The target is an N-acetyltransferase domain-containing protein from Hyellaceae.

Target sequence: MDICAIAKLDLQVISQLYVSVFSSPPWNEDWEFTWAYERLNWIYQSQGFAGYIALDSKQILGAIMGHFVPFKGKKGFEIVEFLVAANYQNQGIGKKLLTQLELNLKQDNYDYIWLLTAKDSSAESFYCQRNYQRDCKIVLLNKEL

Starting minibinder sequence: KKLSKNQKIIKAVYDAMFEELISIHYEYRPKIKDKKALAAYNDFMYDIYEEMKAAYDEAMAAQ

Backbone model:
């Protein structure tokens, strides 16, 4: 298994994986390829983009993507998308992807990472096992327009 | 999505070419260790994809 930095062509394949993963349990969301590509390309073109794919035998097994966020003179990084193919979950692929991202961000003098994930989910547990902590002082608010 | 007979053929050809392009891309990409060579390779592969997609879109619109 190889971990490689995301290149533009990879977005085509990651978008196919995105639809497959998020249209399946536990998310069961309605995604079309064009919506997935639009979202992933938006992340890819963001300032301070960084992202990695996990490759095995000519297929993508997973991807992690995010971007730089400045705050009070600190270098922050937001993980925006993180996915592993359903039939390859619980095989340490997510851990390897996150570890590679963290190593590269440390080398680039980043101060911290944050992300949003589903409350009380397996995803939250995955991050907490890697010493990520819930920020209990922040809420997400929305309004339909 | 109502594709004509010719559009179905063009799509099948494009899908096969795309799958082959991706297969080549991931077979050889991990073998390139030099940073400069990898950047050139990634640009080359993306340029090929763009030309394929543009030709496909033009052919589909002509039907």

Every structure and every effect on binding described here is a computed prediction, at best a reasonable guess, and none has been measured.

The first variant changes binder Tyr46 to Asp and is a poorer predicted binder than the starting design. Tyr46, on the binder's second helix, lies against Lys8 and Leu9 of the target. With Asp in its place, the complex cannot be modelled reliably. Although a negative charge might seem to suit a nearby lysine, Asp is short and probably offers too little nonpolar surface to cover the leucine and the lysine's hydrocarbon stem. The starting design remains the incumbent, the best design so far and the one on which the next variant is built.

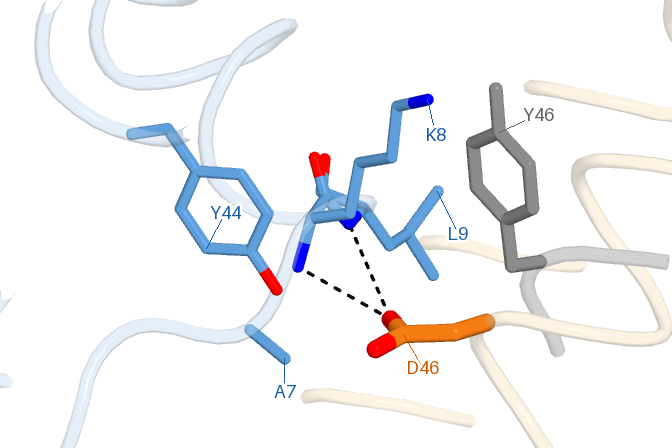
Tyr46 to Asp near target Lys8 and Leu9, with the old side chain in gray, the new one in orange and target residues in blue, as in every close-up. Here and below, any dashes link polar atoms that lie close in one sampled model; the text counts only contacts that most of the models share.

Changing Tyr49 to Ile, one turn along the same helix, is predicted to diminish binding greatly. The tyrosine rests against target Leu9 and Gln12 and forms a hydrogen bond with Gln12, whereas the variant has no dependable bound arrangement. Ile is hydrophobic too, but it is shorter and lacks a hydroxyl, so it presumably cannot serve both neighbours. The substitution is dropped.

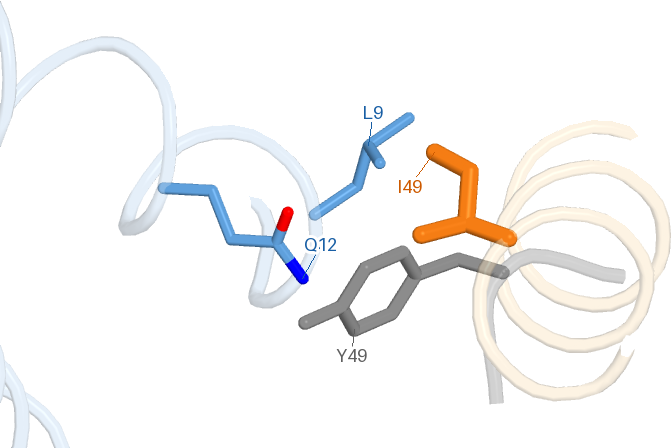
Tyr49 to Ile beside target Leu9 and Gln12.

The next variant combines Phe18 to Ser, Arg29 to Tyr, Met45 to Tyr and Tyr49 to Ser, and its predicted affinity is far lower. In the incumbent, Phe18 on the first helix joins Tyr49 in contacting target Gln12, while Met45 only grazes Leu9. Arg29, also on the first helix, forms a salt bridge with target Asp10 and a hydrogen bond to the backbone of Ala5. The variant's placement is uncertain. Removing both rings beside Gln12 along with the charge facing Asp10 could account for that, but the individual costs cannot be separated.

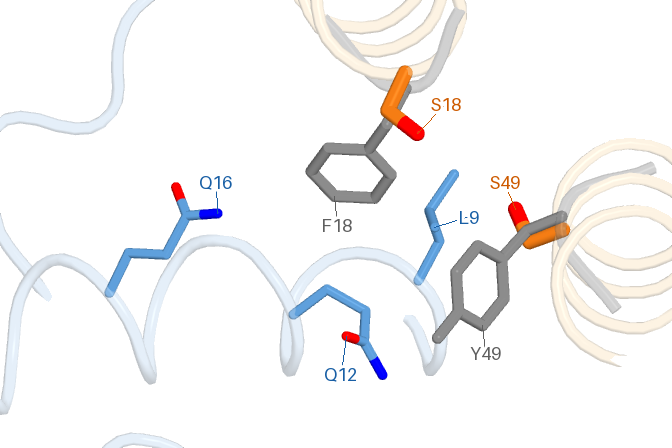
Phe18 to Ser and Tyr49 to Ser near target Leu9, Gln12 and Gln16, with the variant laid onto the incumbent's pose.

A variant with Ile22 to Trp, Glu27 to Asp, Arg29 to Tyr and Tyr49 to Ser ranks worse than the incumbent. Ile22, on the first helix, sits against target Leu9 and Val13. The larger Trp leaves Leu9, spreads over Asp10, Val13, Leu55 and Ile60, and hydrogen bonds to the backbone of Lys58. Meanwhile, binder Tyr26 loses its hold on Asp10 and Val13, perhaps crowded out. Asp27 gives up the salt bridge that Glu made with Lys58, and Ser49 hardly reaches Leu9. Tyr29 lies along target Cys4, Ala5 and Ala7 and keeps the backbone hydrogen bond, but not the salt bridge to Asp10. The added packing apparently fails to repay these losses, and the starting design stays.

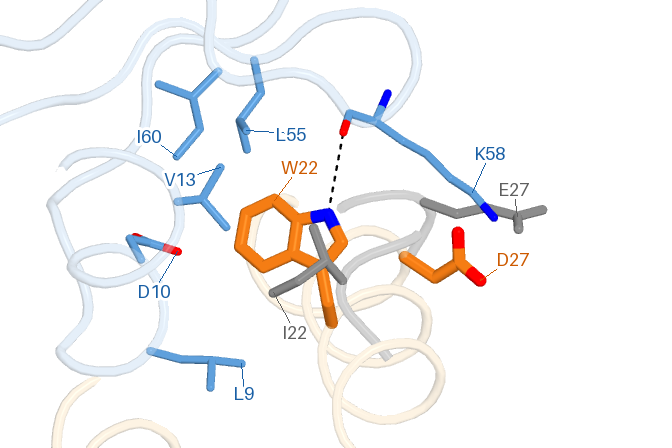
Ile22 to Trp and Glu27 to Asp among target Leu9, Asp10, Val13, Leu55, Lys58 and Ile60.

Making Phe18 to Leu, Ile22 to Gly, Ser23 to Asn and Glu27 to Gln together, all on the first helix, brings a large predicted loss. No trustworthy complex emerges. Gly removes the side chain that covered target Leu9 and Val13 and tends to destabilize helices, which makes it a plausible culprit. However, Gln27 also removes the charge paired with Lys58, Leu18 replaces the ring beside Gln12, and Asn23 alters a marginal contact with Lys58, so the blame may be shared.

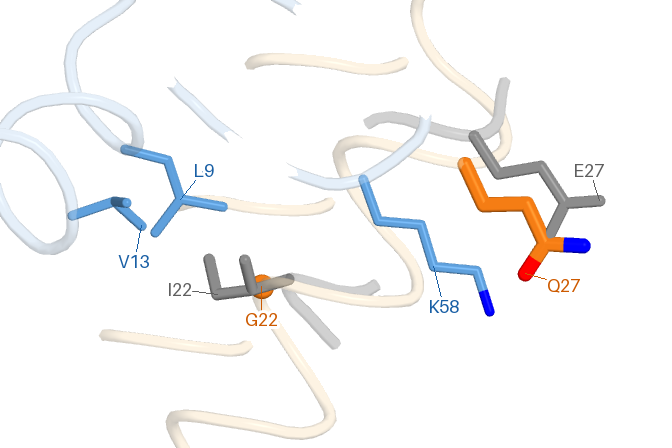
Glu27 to Gln and Ile22 to Gly near target Leu9, Val13 and Lys58.

The combination of Ser23 to Tyr, His25 to Asn, Tyr26 to Glu and Arg29 to Lys is a much poorer predicted binder. In the incumbent, His25, Tyr26 and Arg29 converge on target Asp10, the first two through hydrogen bonds and the last through its salt bridge. This variant changes them all and cannot be positioned with confidence. Glu26 would put a negative charge near Asp10, so repulsion is one possible cause, though it is not tested alone.

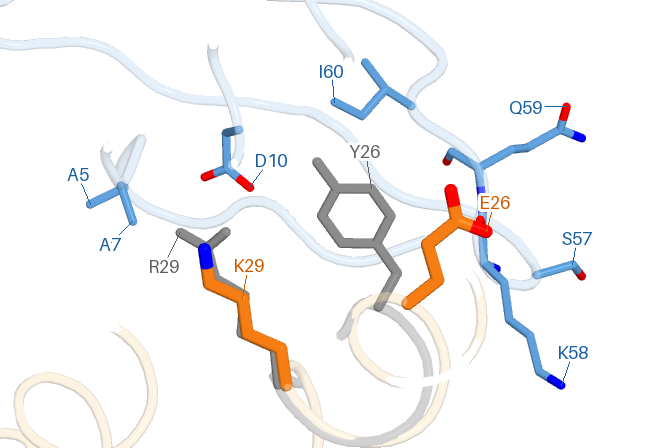
Tyr26 to Glu and Arg29 to Lys near target Ala5, Asp10, Lys58 and Ile60, with the variant laid onto the incumbent's pose.

Tyr26 to Lys, made by itself, leaves predicted affinity about the same. Besides bonding to target Asp10, the tyrosine contacts Val13, Leu55, Lys58 and Ile60. Lys instead runs along Leu55 and Gln59 and hydrogen bonds to the backbone of Lys58. Elsewhere, binder Leu21 gains contact with target Leu9, while Glu27 loses its salt bridge and Arg29 its backbone hydrogen bond. The contacts do not readily explain the tie, but it shows that the prediction can tolerate losing this ring. The incumbent is kept.

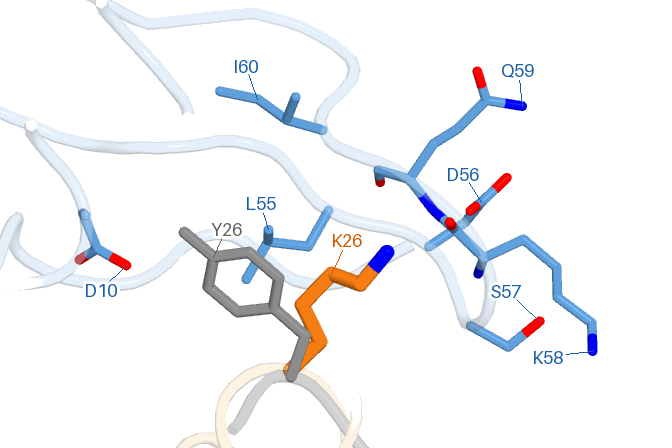
Tyr26 to Lys near target Asp10, Leu55, Lys58, Gln59 and Ile60.

With Phe18 to His, Tyr26 to Gln, Glu27 to Asn and Met45 to Gln, the design ranks far worse. The variant lacks a convincing fit to the target. It makes the side chains facing target Gln12, Leu55 and Leu9 more polar and removes the charge opposite Lys58. Together these changes may leave too little nonpolar contact, but a group result does not tell us what any member does alone.

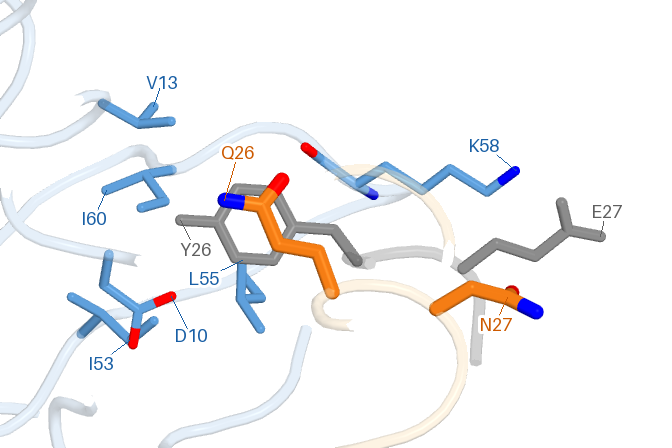
Tyr26 to Gln and Glu27 to Asn near target Asp10, Val13, Leu55, Lys58 and Ile60.

Tyr26 to Gln on its own is predicted to boost binding greatly, and this variant becomes the incumbent. Gln keeps the hydrogen bond to target Asp10 and the contacts with Leu55 and Lys58, while giving up Val13 and Ile60. Binder Leu21 now meets target Leu9, and Pro30 parts from target Asp2. A slimmer, flexible hydrogen bond donor may let the helix settle more comfortably, although the contacts hardly explain so large a gain. The same substitution belonged to the preceding variant, whose loss therefore seems to depend on the accompanying changes.

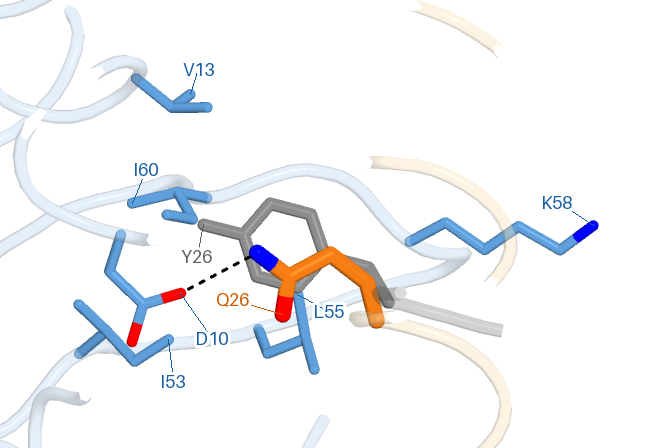
Tyr26 to Gln among target Asp10, Val13, Ile53, Leu55, Lys58 and Ile60.

On this Gln26 background, Arg29 to Lys gives a large predicted loss. Lys reproduces the arginine's contacts, touching target Cys4, bonding to the Ala5 backbone and pairing with Asp10. The visible difference is next door, where binder Gln26 loses its hydrogen bond to Asp10. The broad guanidinium group of Arg may support an arrangement that Gln26 needs, so a substitution that conserves charge can still disturb a neighbour. Arg29 stays in the incumbent.

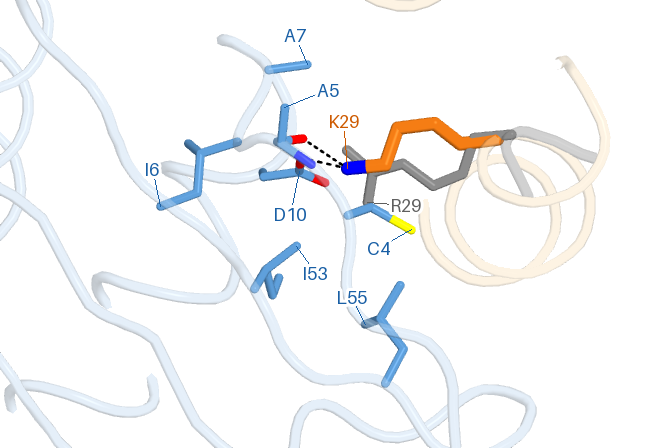
Arg29 to Lys near target Cys4, Ala5, Ala7 and Asp10.

Predicted affinity is also far lower when Tyr46 is changed to Leu. The leucine keeps contact with target Lys8 but not with Leu9. Binder Leu21 loses Leu9 as well, and the hydrogen bond from Gln26 to Asp10 disappears, although Pro30 regains Asp2. These distant effects suggest that, in this background, the smaller side chain shifts how the whole binder sits. The substitution is not kept.

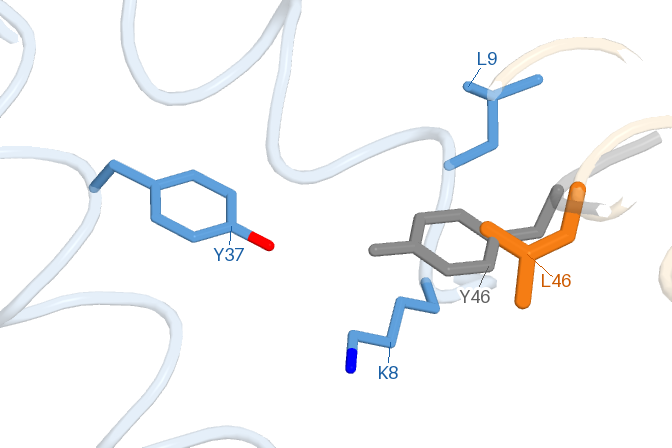
Tyr46 to Leu near target Lys8, Leu9 and Tyr37.

A variant carrying Phe18 to Met, Ile22 to Leu, Arg29 to Glu and Tyr49 to Phe ranks far worse. Its position on the target is unresolved. Glu29 replaces the positive partner of target Asp10 with a like charge, which is the most obvious suspect. Yet Phe49 also lacks the hydroxyl that bonded to Gln12, and Met18 and Leu22 reshape the surface facing Gln12, Leu9 and Val13.

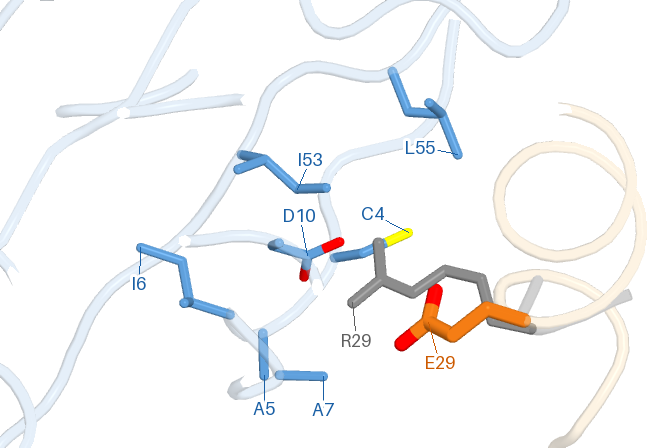
Arg29 to Glu near target Cys4, Ala5 and Asp10, with the variant laid onto the incumbent's pose.

Changing Tyr46 to Arg makes a poorer predicted binder. Arg still lies beside target Lys8 but leaves Leu9, and binder Asn42 loses contact with target Ala7, while Pro30 picks up Asp2. Reduced cover for Leu9 again accompanies a loss, and placing a positive charge next to a lysine may add to the cost.

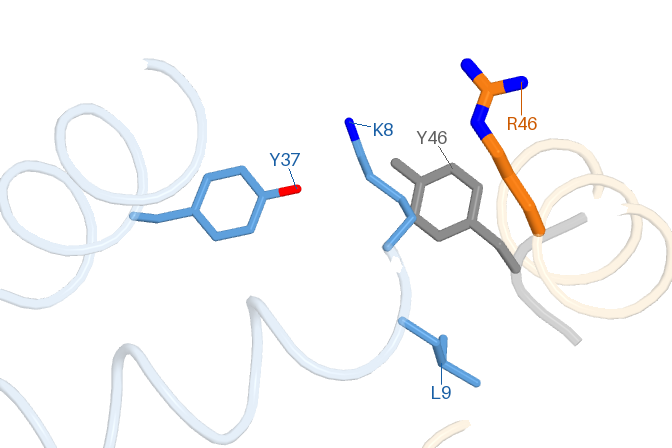
Tyr46 to Arg near target Lys8, Leu9 and Tyr37.

Together, Arg29 to Met, Asn42 to Asp, Tyr46 to Phe and Tyr49 to Pro are predicted to diminish binding severely. The modelled complex is too uncertain to read. Met cannot form the salt bridge with target Asp10, and Pro both removes the ring beside Leu9 and Gln12 and is likely to distort the second helix. Either could obscure the effects of Asp42 and Phe46. The Gln26 design remains the incumbent.

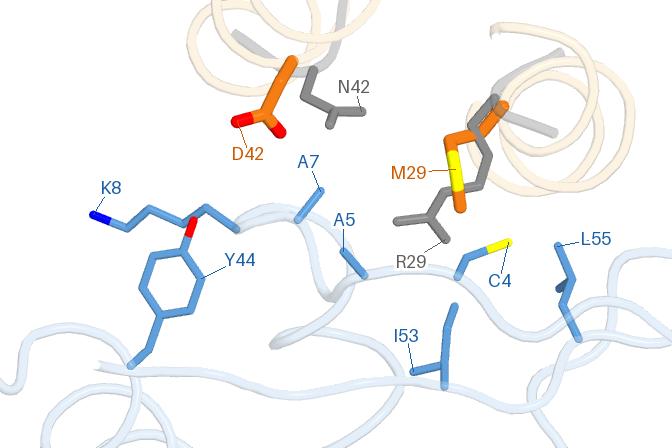
Arg29 to Met and Asn42 to Asp near target Cys4, Ala5, Ala7 and Lys8, with the variant laid onto the incumbent's pose.

The next variant combines Gln26 to Tyr, Arg29 to Lys, Tyr46 to Leu and Glu51 to Lys, and it is a better predicted binder. The restored Tyr26 hydrogen bonds to target Asp10 and spreads over Val13, Ile53, Leu55, Lys58 and Ile60. Lys29 keeps the contacts of Arg, and Leu46 now reaches both Lys8 and Leu9. Position 51, on the second helix, has no lasting contact with the target before or after. Binder Pro30 regains Asp2, while Leu21 leaves Leu9.

Lys29 and Leu46 each ranked far worse alongside Gln26, where each broke that residue's bond to Asp10. Tyr26 may hold that bond more firmly, and Lys51 may act through the binder's overall charge, but no single substitution can be credited. All four pass into the new incumbent.

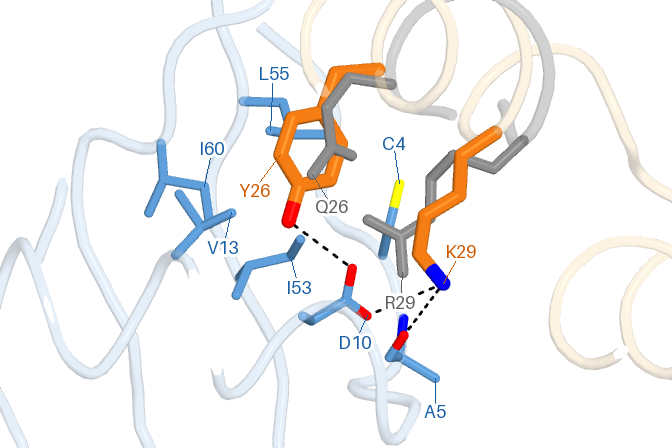
Gln26 to Tyr and Arg29 to Lys among target Cys4, Ala5, Asp10, Val13, Ile53, Leu55 and Ile60.

Pro30 to Met, on the first helix, lowers predicted affinity. Pro contacts target Asp2, and the longer Met adds Cys4 and Leu55. However, binder Lys29 loses its hydrogen bond to the Ala5 backbone, and Tyr26 draws away from Lys58. The extra bulk seems to displace more useful interactions than it supplies, and Pro30 is retained.

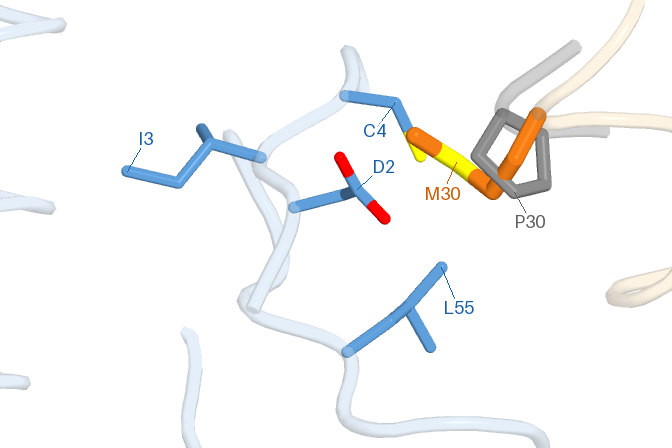
Pro30 to Met near target Asp2, Ile3, Cys4 and Leu55.

Lengthening Asn42 to Gln has no appreciable effect on predicted binding. Both amides rest against target Ala7 from the second helix, and no other contact changes. The extra methylene apparently finds nothing new to reach, so the incumbent keeps Asn42.

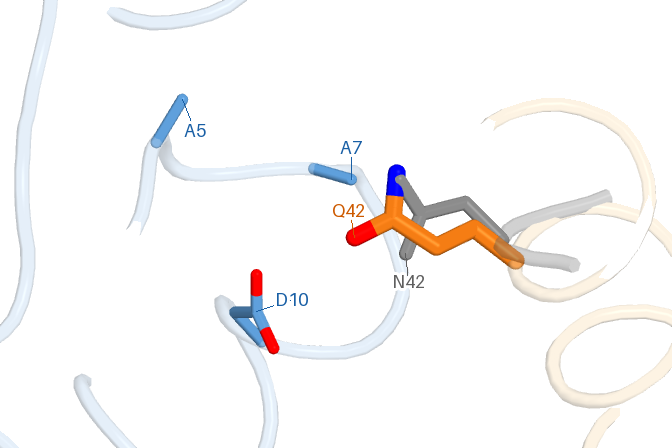
Asn42 to Gln near target Ala5, Ala7 and Asp10.

Changing His25 to Tyr yields a predicted gain. His lies against target Leu9 and hydrogen bonds to Asp10. Tyr preserves both interactions and also lays its ring against Asp10, while neighbouring Tyr26 gives up that packing but keeps its own hydrogen bond. The larger ring probably fills this space better without sacrificing a donor, and the substitution is kept.

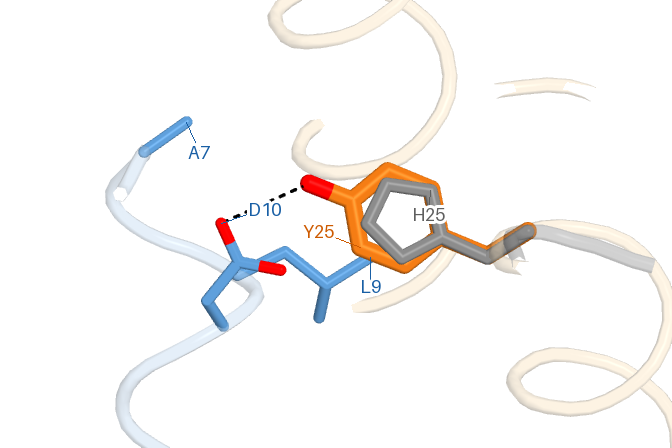
His25 to Tyr beside target Ala7, Leu9 and Asp10.

This last variant is the best overall, a far better predicted binder than the starting design, with a confidently modelled interface. It differs from the start by His25 to Tyr, Arg29 to Lys, Tyr46 to Leu and Glu51 to Lys.

Final sequence: KKLSKNQKIIKAVYDAMFEELISIYYEYKPKIKDKKALAAYNDFMLDIYEKMKAAYDEAMAAQ

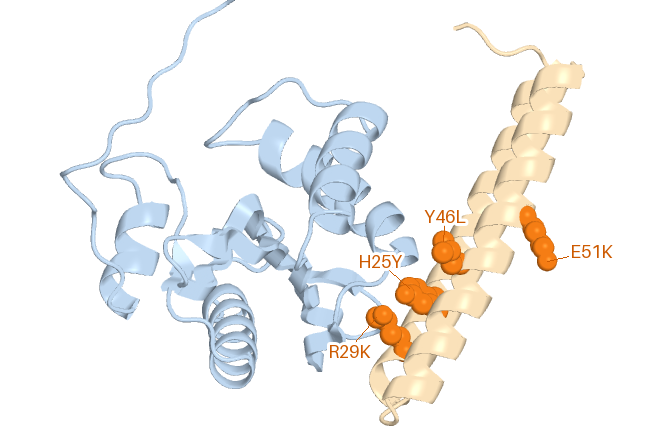
The whole final complex, with the target in pale blue, the binder in pale orange and the side chains that differ from the start as orange spheres.

The predictions favor a binder that surrounds target Asp10 with hydrogen bond donors and a positive charge. Tyr suits binder position 25, Tyr or Gln suits position 26, and position 29 takes Arg or Lys, which also bonds to the Ala5 backbone. These choices appear to be linked: Gln26 does well with Arg29 and Tyr46, whereas Lys29 and Leu46 succeed only in the company of Tyr26 and Lys51.

The predictions also favor nonpolar cover for target Leu9 and Val13, supplied by Ile22, Tyr25, Tyr26, Tyr49 and a Tyr or Leu at position 46 that reaches Leu9. Tyr49 additionally bonds to Gln12, with Phe18 alongside, and Tyr26 extends over Ile53, Leu55 and Ile60. At the edge, position 42 accepts either Asn or Gln. They disfavor Asp or Arg at position 46, Ile at 49 and the bulk of Met at 30. With less certainty, since these changes come only in groups, they also disfavor acidic residues facing Asp10, loss of the positive charge at 29, and Gly22 or Pro49 within the helices.